The starting design was a helical minibinder of 66 residues, set against BPTI/Kunitz domain-containing protein 1 from Pinctada maxima. All structures and effects on binding described here were computed rather than measured, and they may be mistaken.

Target sequence: KYPPGPIYPHRPIYPIQPVYPDHCPGVCYIACPNGNIHDRNGCPICRCRPDECTLPRKIGPCRASIPRYYFNFVTKRCELFFWGGCQPNKNNFETIYDCQGYCGYAERRYPYPYVKRTY

Starting design: GMSAREQLGEKLFEELRRRMNGFSEEDFYDAYYELYDDAKEQGVNFENPKIQEAILEHAENRLREQ

This is the structural model for those sequences.
Amino acid sequence: KYPPGPIYPHRPIYPIQPVYPDHCPGVCYIACPNGNIHDRNGCPICRCRPDECTLPRKIGPCRASIPRYYFNFVTKRCELFFWGGCQPNKNNFETIYDCQGYCGYAERRYPYPYVKRTY
Amino acid sequence: GMSAREQLGEKLFEELRRRMNGFSEEDFYDAYYELYDDAKEQGVNFENPKIQEAILEHAENRLREQ
């Protein structure tokens, strides 16, 4: 078996563990390929984020500008975009609440155990 | 003169101040400029009131997450 090797893209780095608010329940032990969903308090729950939440936003070929929400997998929160009006992908929600219910709420703050490297 | 981005930003900042307290001007503009630039790349009509309201609501949501 390999010793711990170089960090691969998209793999969690030991010993980085998020610090959750004092009132969060414990985390599940299952590996979620897209991370756990977070509830409205910023706490992870024992549900994996669906694959649809990793899709890039899709404006599509139509020329409307309809406000919609998508889950931004880089920032880990639901964000506004302006959908063209046709040919959506599944990461396209009418309200922020629909997006947050399906893909999760933003973390309240950056996990503090993650220490920035100065060099 | 003041650019269209700055004019809209001032309008929305004052509107948000009437709706909520406890946010900094700096935090508002950080969220607003990022969203404005992204919307501009998408080719939206910034004079459309529905677009302006969507931008305002998104900035409000971002500030409430802090």

The binder lay with helices 2 and 3 across the target's strands. Its A39, Q42, V44 and I51 surrounded target F82, while its L35, A54 and H58 covered target L80. At the edges of this hydrophobic patch, binder D38 formed a salt bridge with target R57, binder N61 rested on target I96, and binder R62 lay against the like-charged target R77.

The first variant combined F13Y, E47S and H58E. Binder F13 in helix 1 and E47 in a loop had no lasting contact with the target, while H58 in helix 3 touched target E79 and L80. The variant ranked worse than the start. E58 stayed on L80 and hydrogen-bonded to target Y69, binder E26 reached target R117 and Y119, and binder R62 lost its packing against R77. These contacts did not clearly explain the decline, and no single edit could be blamed.

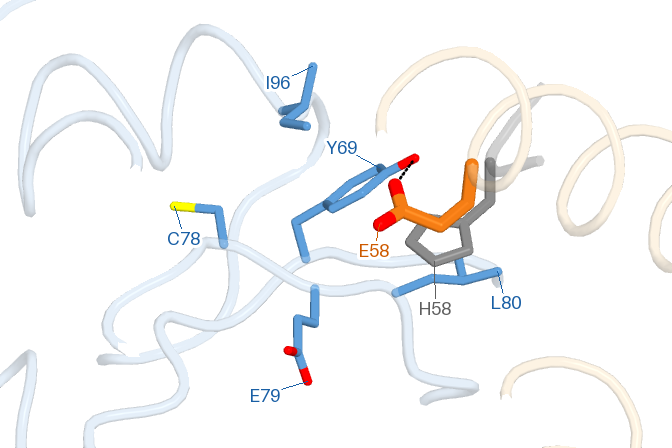
H58E is shown near target Y69, E79 and L80, with the old side chain gray, the new one orange and target residues blue. These views use one predicted model apiece and draw its polar contacts as dashes; the text counts only contacts that most of the models share.

Next came L35W, H58Y and R62E. Binder L35 in helix 2 had shared target L80 with H58, which also touched E79, and R62 in helix 3 had leaned on target R77. The predicted effect was strongly negative. No reliable placement of the binder emerged. Two larger rings may have crowded L80, masking any benefit of an opposite charge beside R77.

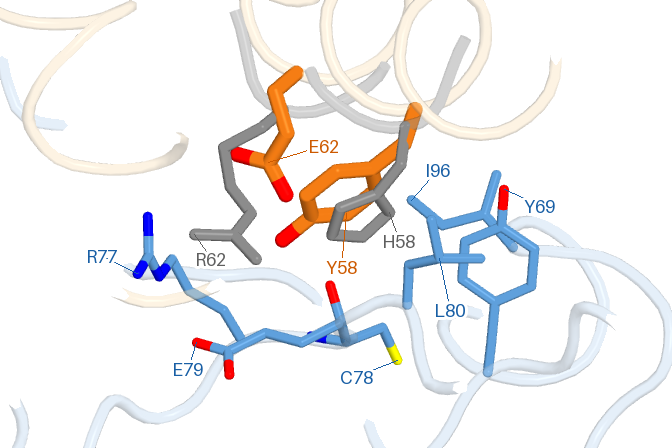
H58Y and R62E are shown with target R77, E79 and L80, the old binder overlaid on the new pose.

Another variant carried D38E, Q42D and E65A. In helix 2, D38 had paired with target R57, and Q42 had lain against target I59 and F82 while hydrogen-bonding to the F82 backbone. E65, near the end of helix 3, had only grazed target R77, Q100, A106 and R108. This set ranked far worse than the start, and its pose was uncertain. Aspartate is shorter than glutamine and lacks its side-chain hydrogen-bond donor, so losing the backbone bond was one plausible cause.

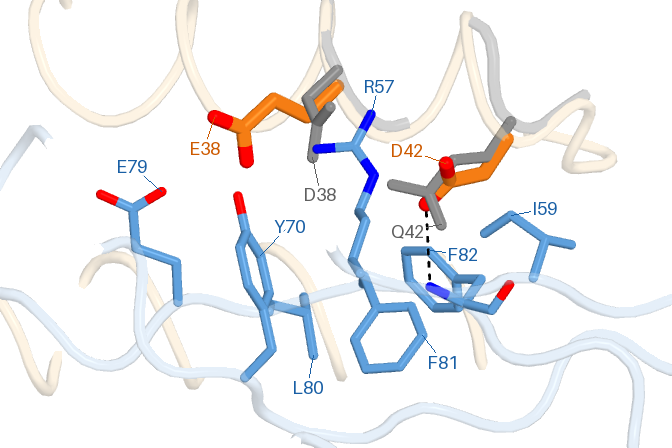
Q42D and D38E are shown with target R57, I59 and F82, the old binder overlaid on the new pose.

D38W, V44W and A54Y introduced aromatic rings. Binder D38 had met target R57, loop residue V44 had touched target F82, and A54 in helix 3 had sat against target P67 and L80. Together the edits were predicted to weaken binding greatly. There was no dependable pose to inspect, but the rings may have been too large for the space between the helices and the target.

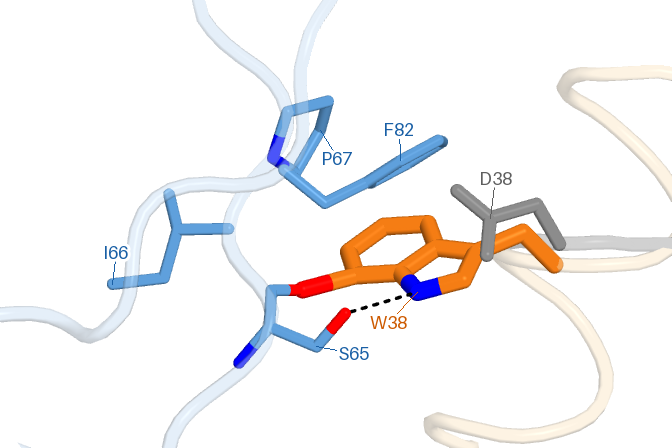
D38W is shown with target S65, P67 and F82, the old binder overlaid on the new pose.

L35I, D38Y and Q42Y all fell in helix 2, where the old residues had contacted target L80, R57, and I59 and F82, respectively. The variant ranked worse than the start. I35 kept L80, Y38 hydrogen-bonded to R57 and lay against target F81 and F82, and Y42 still touched I59 and F82. The binder shifted, gaining contacts with target P67, Y69 and R117 while its H58 left E79 and L80. The gains perhaps failed to repay that loss and the loss of the R57 salt bridge and the F82 backbone bond.

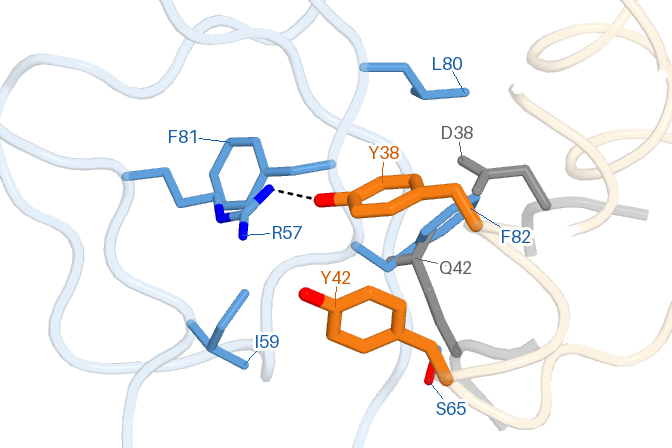
Q42Y and D38Y are shown with target R57, I59, F81 and F82.

The following variant made D38K, I51N and A54V. Binder D38 had been the partner of target R57, while in helix 3, I51 had touched target F82 and A54 had touched P67 and L80. Affinity was expected to fall sharply, and the complex could not be modelled with confidence. Each edit offered a possible reason: lysine put a positive charge near R57, asparagine put a polar group against F82, and valine added bulk at a close contact.

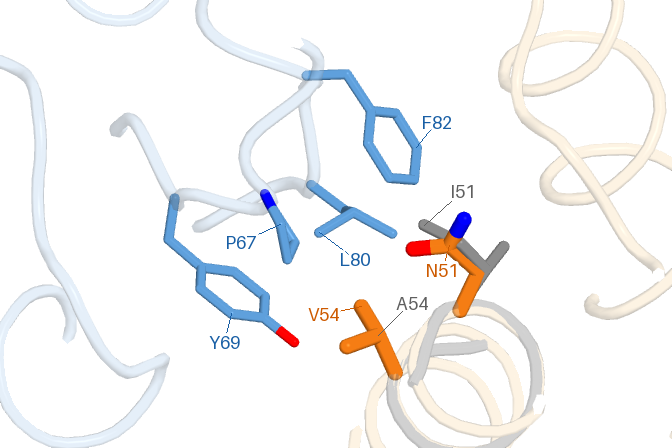
A54V and I51N are shown with target P67, L80 and F82, the old binder overlaid on the new pose.

Q42W was then tried alone, replacing the glutamine that touched target I59 and bonded to the F82 backbone. It ranked far worse than the start, with no trustworthy pose. Here the loss belonged to one edit. The large, rigid indole probably could not fit where the slender glutamine had reached the backbone, a reading consistent with the earlier sets containing aspartate or tyrosine there.

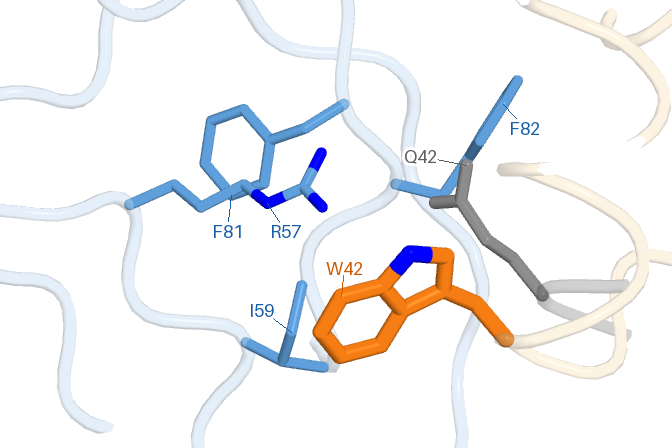
Q42W is shown with target R57, I59, F81 and F82.

Q42I, I51W and H58V came together. Binder Q42 and I51 had flanked target F82, and H58 had covered target E79 and L80. The edits were predicted to weaken binding severely, and the binder's position was left unresolved. Isoleucine could not supply the side-chain hydrogen bond of Q42, although crowding by W51 or the short reach of V58 might also have contributed. The start remained the best design so far.

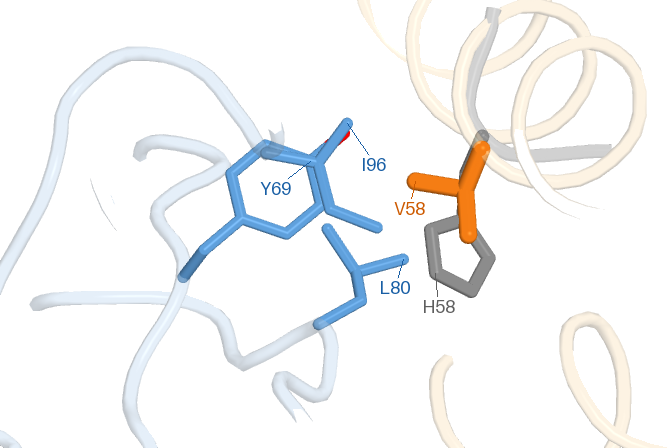
H58V is shown with target Y69, L80 and I96, the old binder overlaid on the new pose.

E65A was tested by itself, trimming the glutamate that had brushed target R77, Q100, A106 and R108. The predicted effect was slightly positive, and this became the best design so far. The pose shifted, and A65 made no persistent contact, so the contacts did not explain the gain. The result did suggest that D38E, Q42D or both lay behind the earlier loss in the set containing E65A.

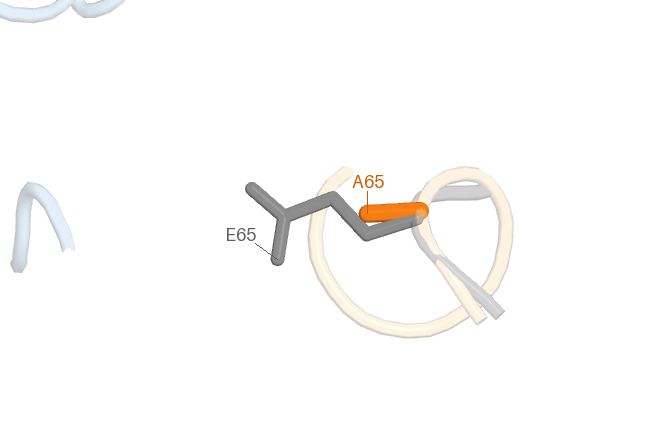
E65A is shown with the old binder overlaid on the new pose and no target residue near enough to draw.

V44P, H58E and E60R were added to that design. Binder V44 had touched target F82, H58 had by now lain against target Y69, E79 and L80, and E60 in helix 3 had no regular partner. The variant ranked better, and all three edits were carried forward. In a shifted pose, P44 kept F82, while E58 touched E79 and L80 and hydrogen-bonded to the L80 backbone. Binder R62 also gained a salt bridge with E79. A carboxylate can accept a hydrogen bond from an exposed strand amide, which may have anchored helix 3. H58E had not made that bond in the first variant, so any benefit seemed to depend on its surroundings.

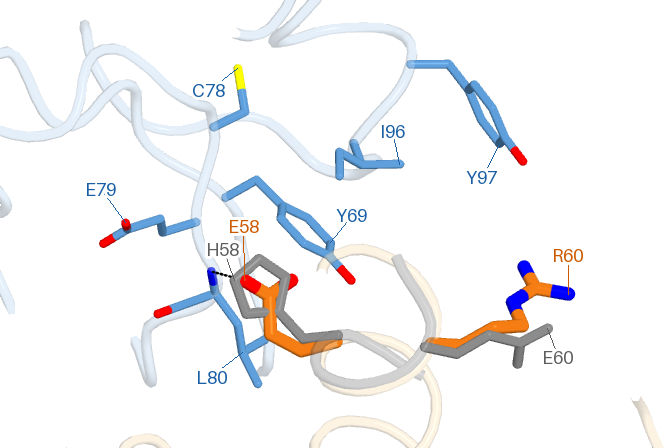
H58E and E60R are shown with target Y69, E79, L80 and I96.

A59V enlarged a helix 3 residue that had no sustained contact with the target. Predicted binding was essentially unchanged, and the edit was not kept. Although the pose moved, V59 also stayed out of the interface, which probably explained the indifference.

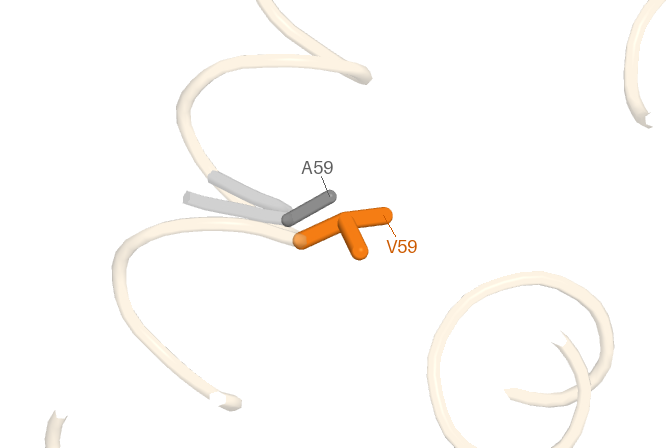
A59V is shown with no target residue near enough to draw.

The next edits were N21S in a loop, L35V in helix 2 and A65E in helix 3. None of the old residues held a steady target contact in the best design so far, L35 having lost its hold on L80. The set was expected to enhance affinity slightly and was adopted. With another shift in pose, the restored E65 formed a salt bridge with target R77 and touched A106. Binder E34 also paired with R77, and binder A54 reached F82, while S21 and V35 remained without partners. The acids around R77 may have supplied the gain, but since removing E65 had helped slightly before, its value appeared to depend on the pose.

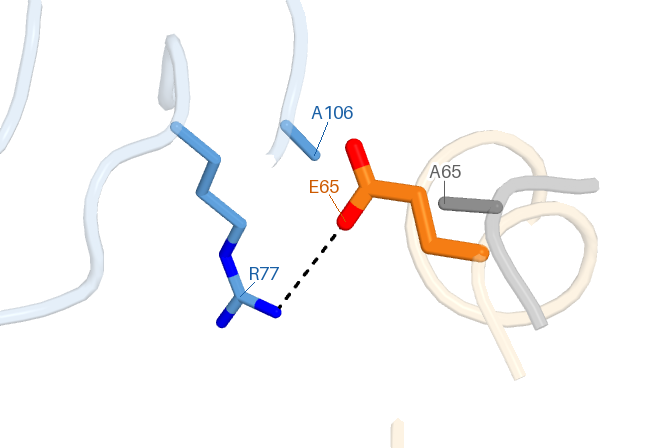
A65E is shown with target R77 and A106.

E26D, P44V and N48D followed. Binder P44 had rested on target F82, whereas E26 in helix 2 and N48 in the loop had no stable contacts. The variant ranked about level with the best design so far and was set aside. V44 took over the F82 contact, neither aspartate engaged the target, and binder R64 gained a backbone hydrogen bond with target R109. Either small nonpolar residue seemed adequate at position 44.

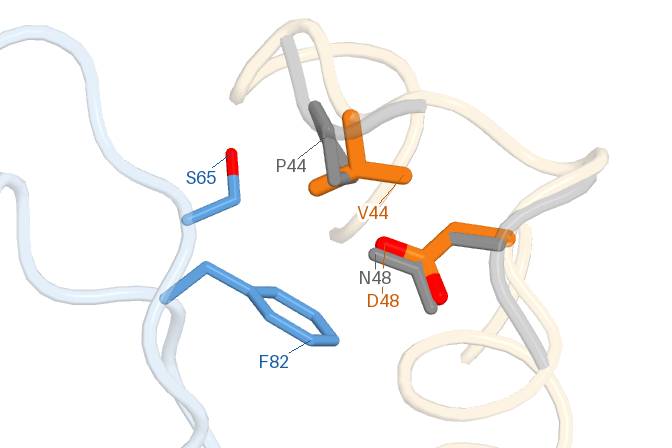
P44V and N48D are shown with target S65 and F82.

P44V was also combined with F13Y in helix 1 and A31L in helix 2. Of the old residues, only P44, on F82, had consistently touched the target. The predicted effect was neutral, and nothing was carried forward. V44 again met F82, and Y13 and L31 found no partners. Binder Q66 gained contact with target R109 while binder E34 lost its bridge to R77, suggesting that this bridge was either minor or compensated for.

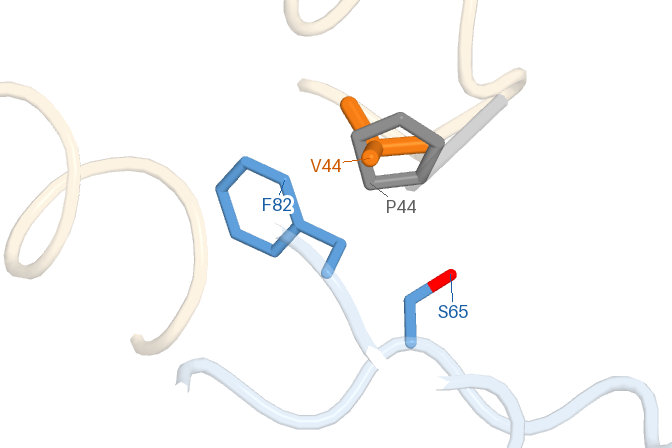
P44V is shown with target S65 and F82.

A further variant joined P44V with N45S and R60E. Binder P44 had contacted target F82, while its loop neighbour N45 and R60 in helix 3 had been outside the interface. Expected affinity hardly moved, so the best design so far stood. V44 held F82, S45 and E60 stayed unengaged, and binder Q42 lost a contact with target F81. Undoing V44P and E60R at little cost pointed to H58E as the likeliest source of their shared gain, although it was never tested alone.

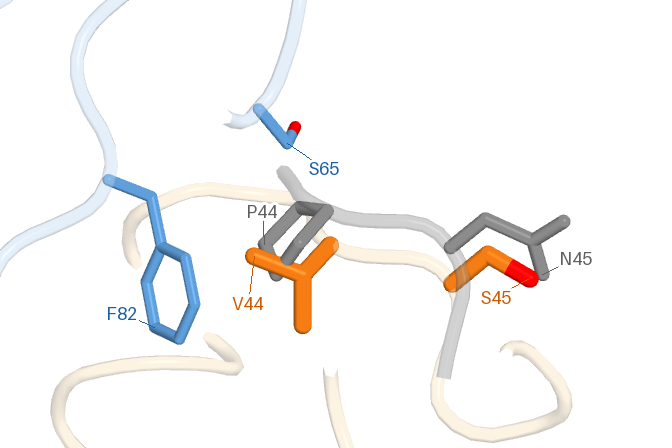
P44V and N45S are shown with target S65 and F82.

A39F, A54I and E65W were made together. Binder A39 in helix 2 had touched target F82, A54 had nestled against target P67, L80 and F82, and E65 had met target R77 and A106. The variant ranked far worse and was dropped. No credible pose was obtained. Larger side chains at the two alanines may have held the helices away from the target, and tryptophan could not replace the salt bridge.

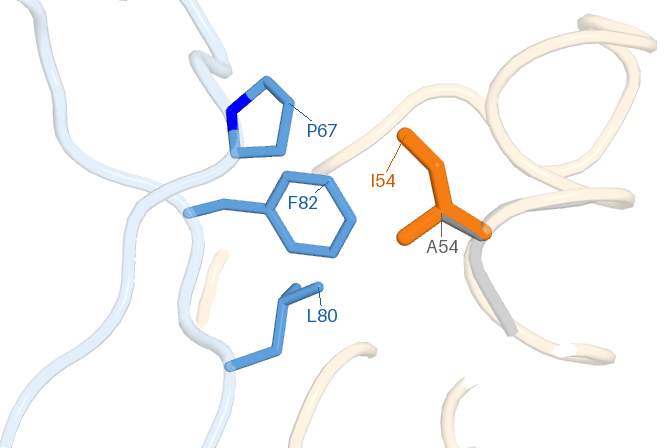
A54I is shown with target P67, L80 and F82, the old binder overlaid on the new pose.

The best design overall differed from the start by N21S, L35V, V44P, H58E and E60R, with E65 removed and later restored. It ranked far better than the start, and its interface was predicted with confidence.

Final design: GMSAREQLGEKLFEELRRRMSGFSEEDFYDAYYEVYDDAKEQGPNFENPKIQEAILEEARNRLREQ

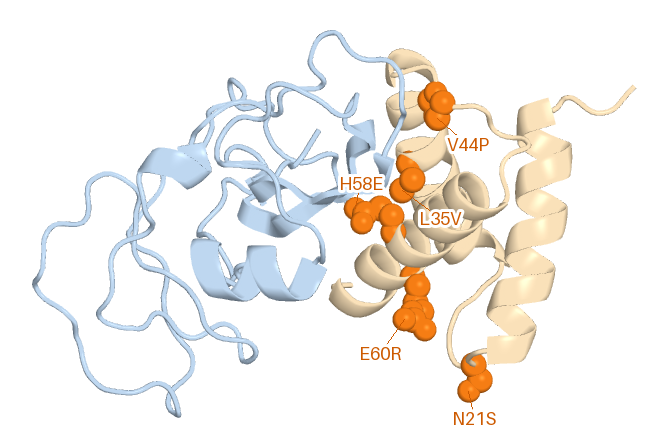
The final complex is shown with the target pale blue, the binder pale orange and side chains that differ from the start as orange spheres.

For this target, the predictions favored a close nonpolar fit around F82, L80 and P67, supplied by alanine at binder positions 39 and 54, isoleucine at 51, and proline or valine at 44. They also favored polar side chains that reached the target's backbone: glutamine at 42 for F82 and, in a suitable pose, glutamate at 58 for L80. Around the rim, the preferred design paired binder D38 with target R57, R62 with target E79, and E34 and E65 with target R77, while N61 rested on target I96.

The clearest thing to avoid was tryptophan at binder position 42. Every variant that replaced Q42 or D38, enlarged A39 or A54, or changed I51 was predicted to bind more weakly, though most of that evidence came from combined edits. On the whole, the predictions favored compact side chains at the centre, hydrogen bonds to the target's backbone and complementary charges at the edge over added aromatic bulk.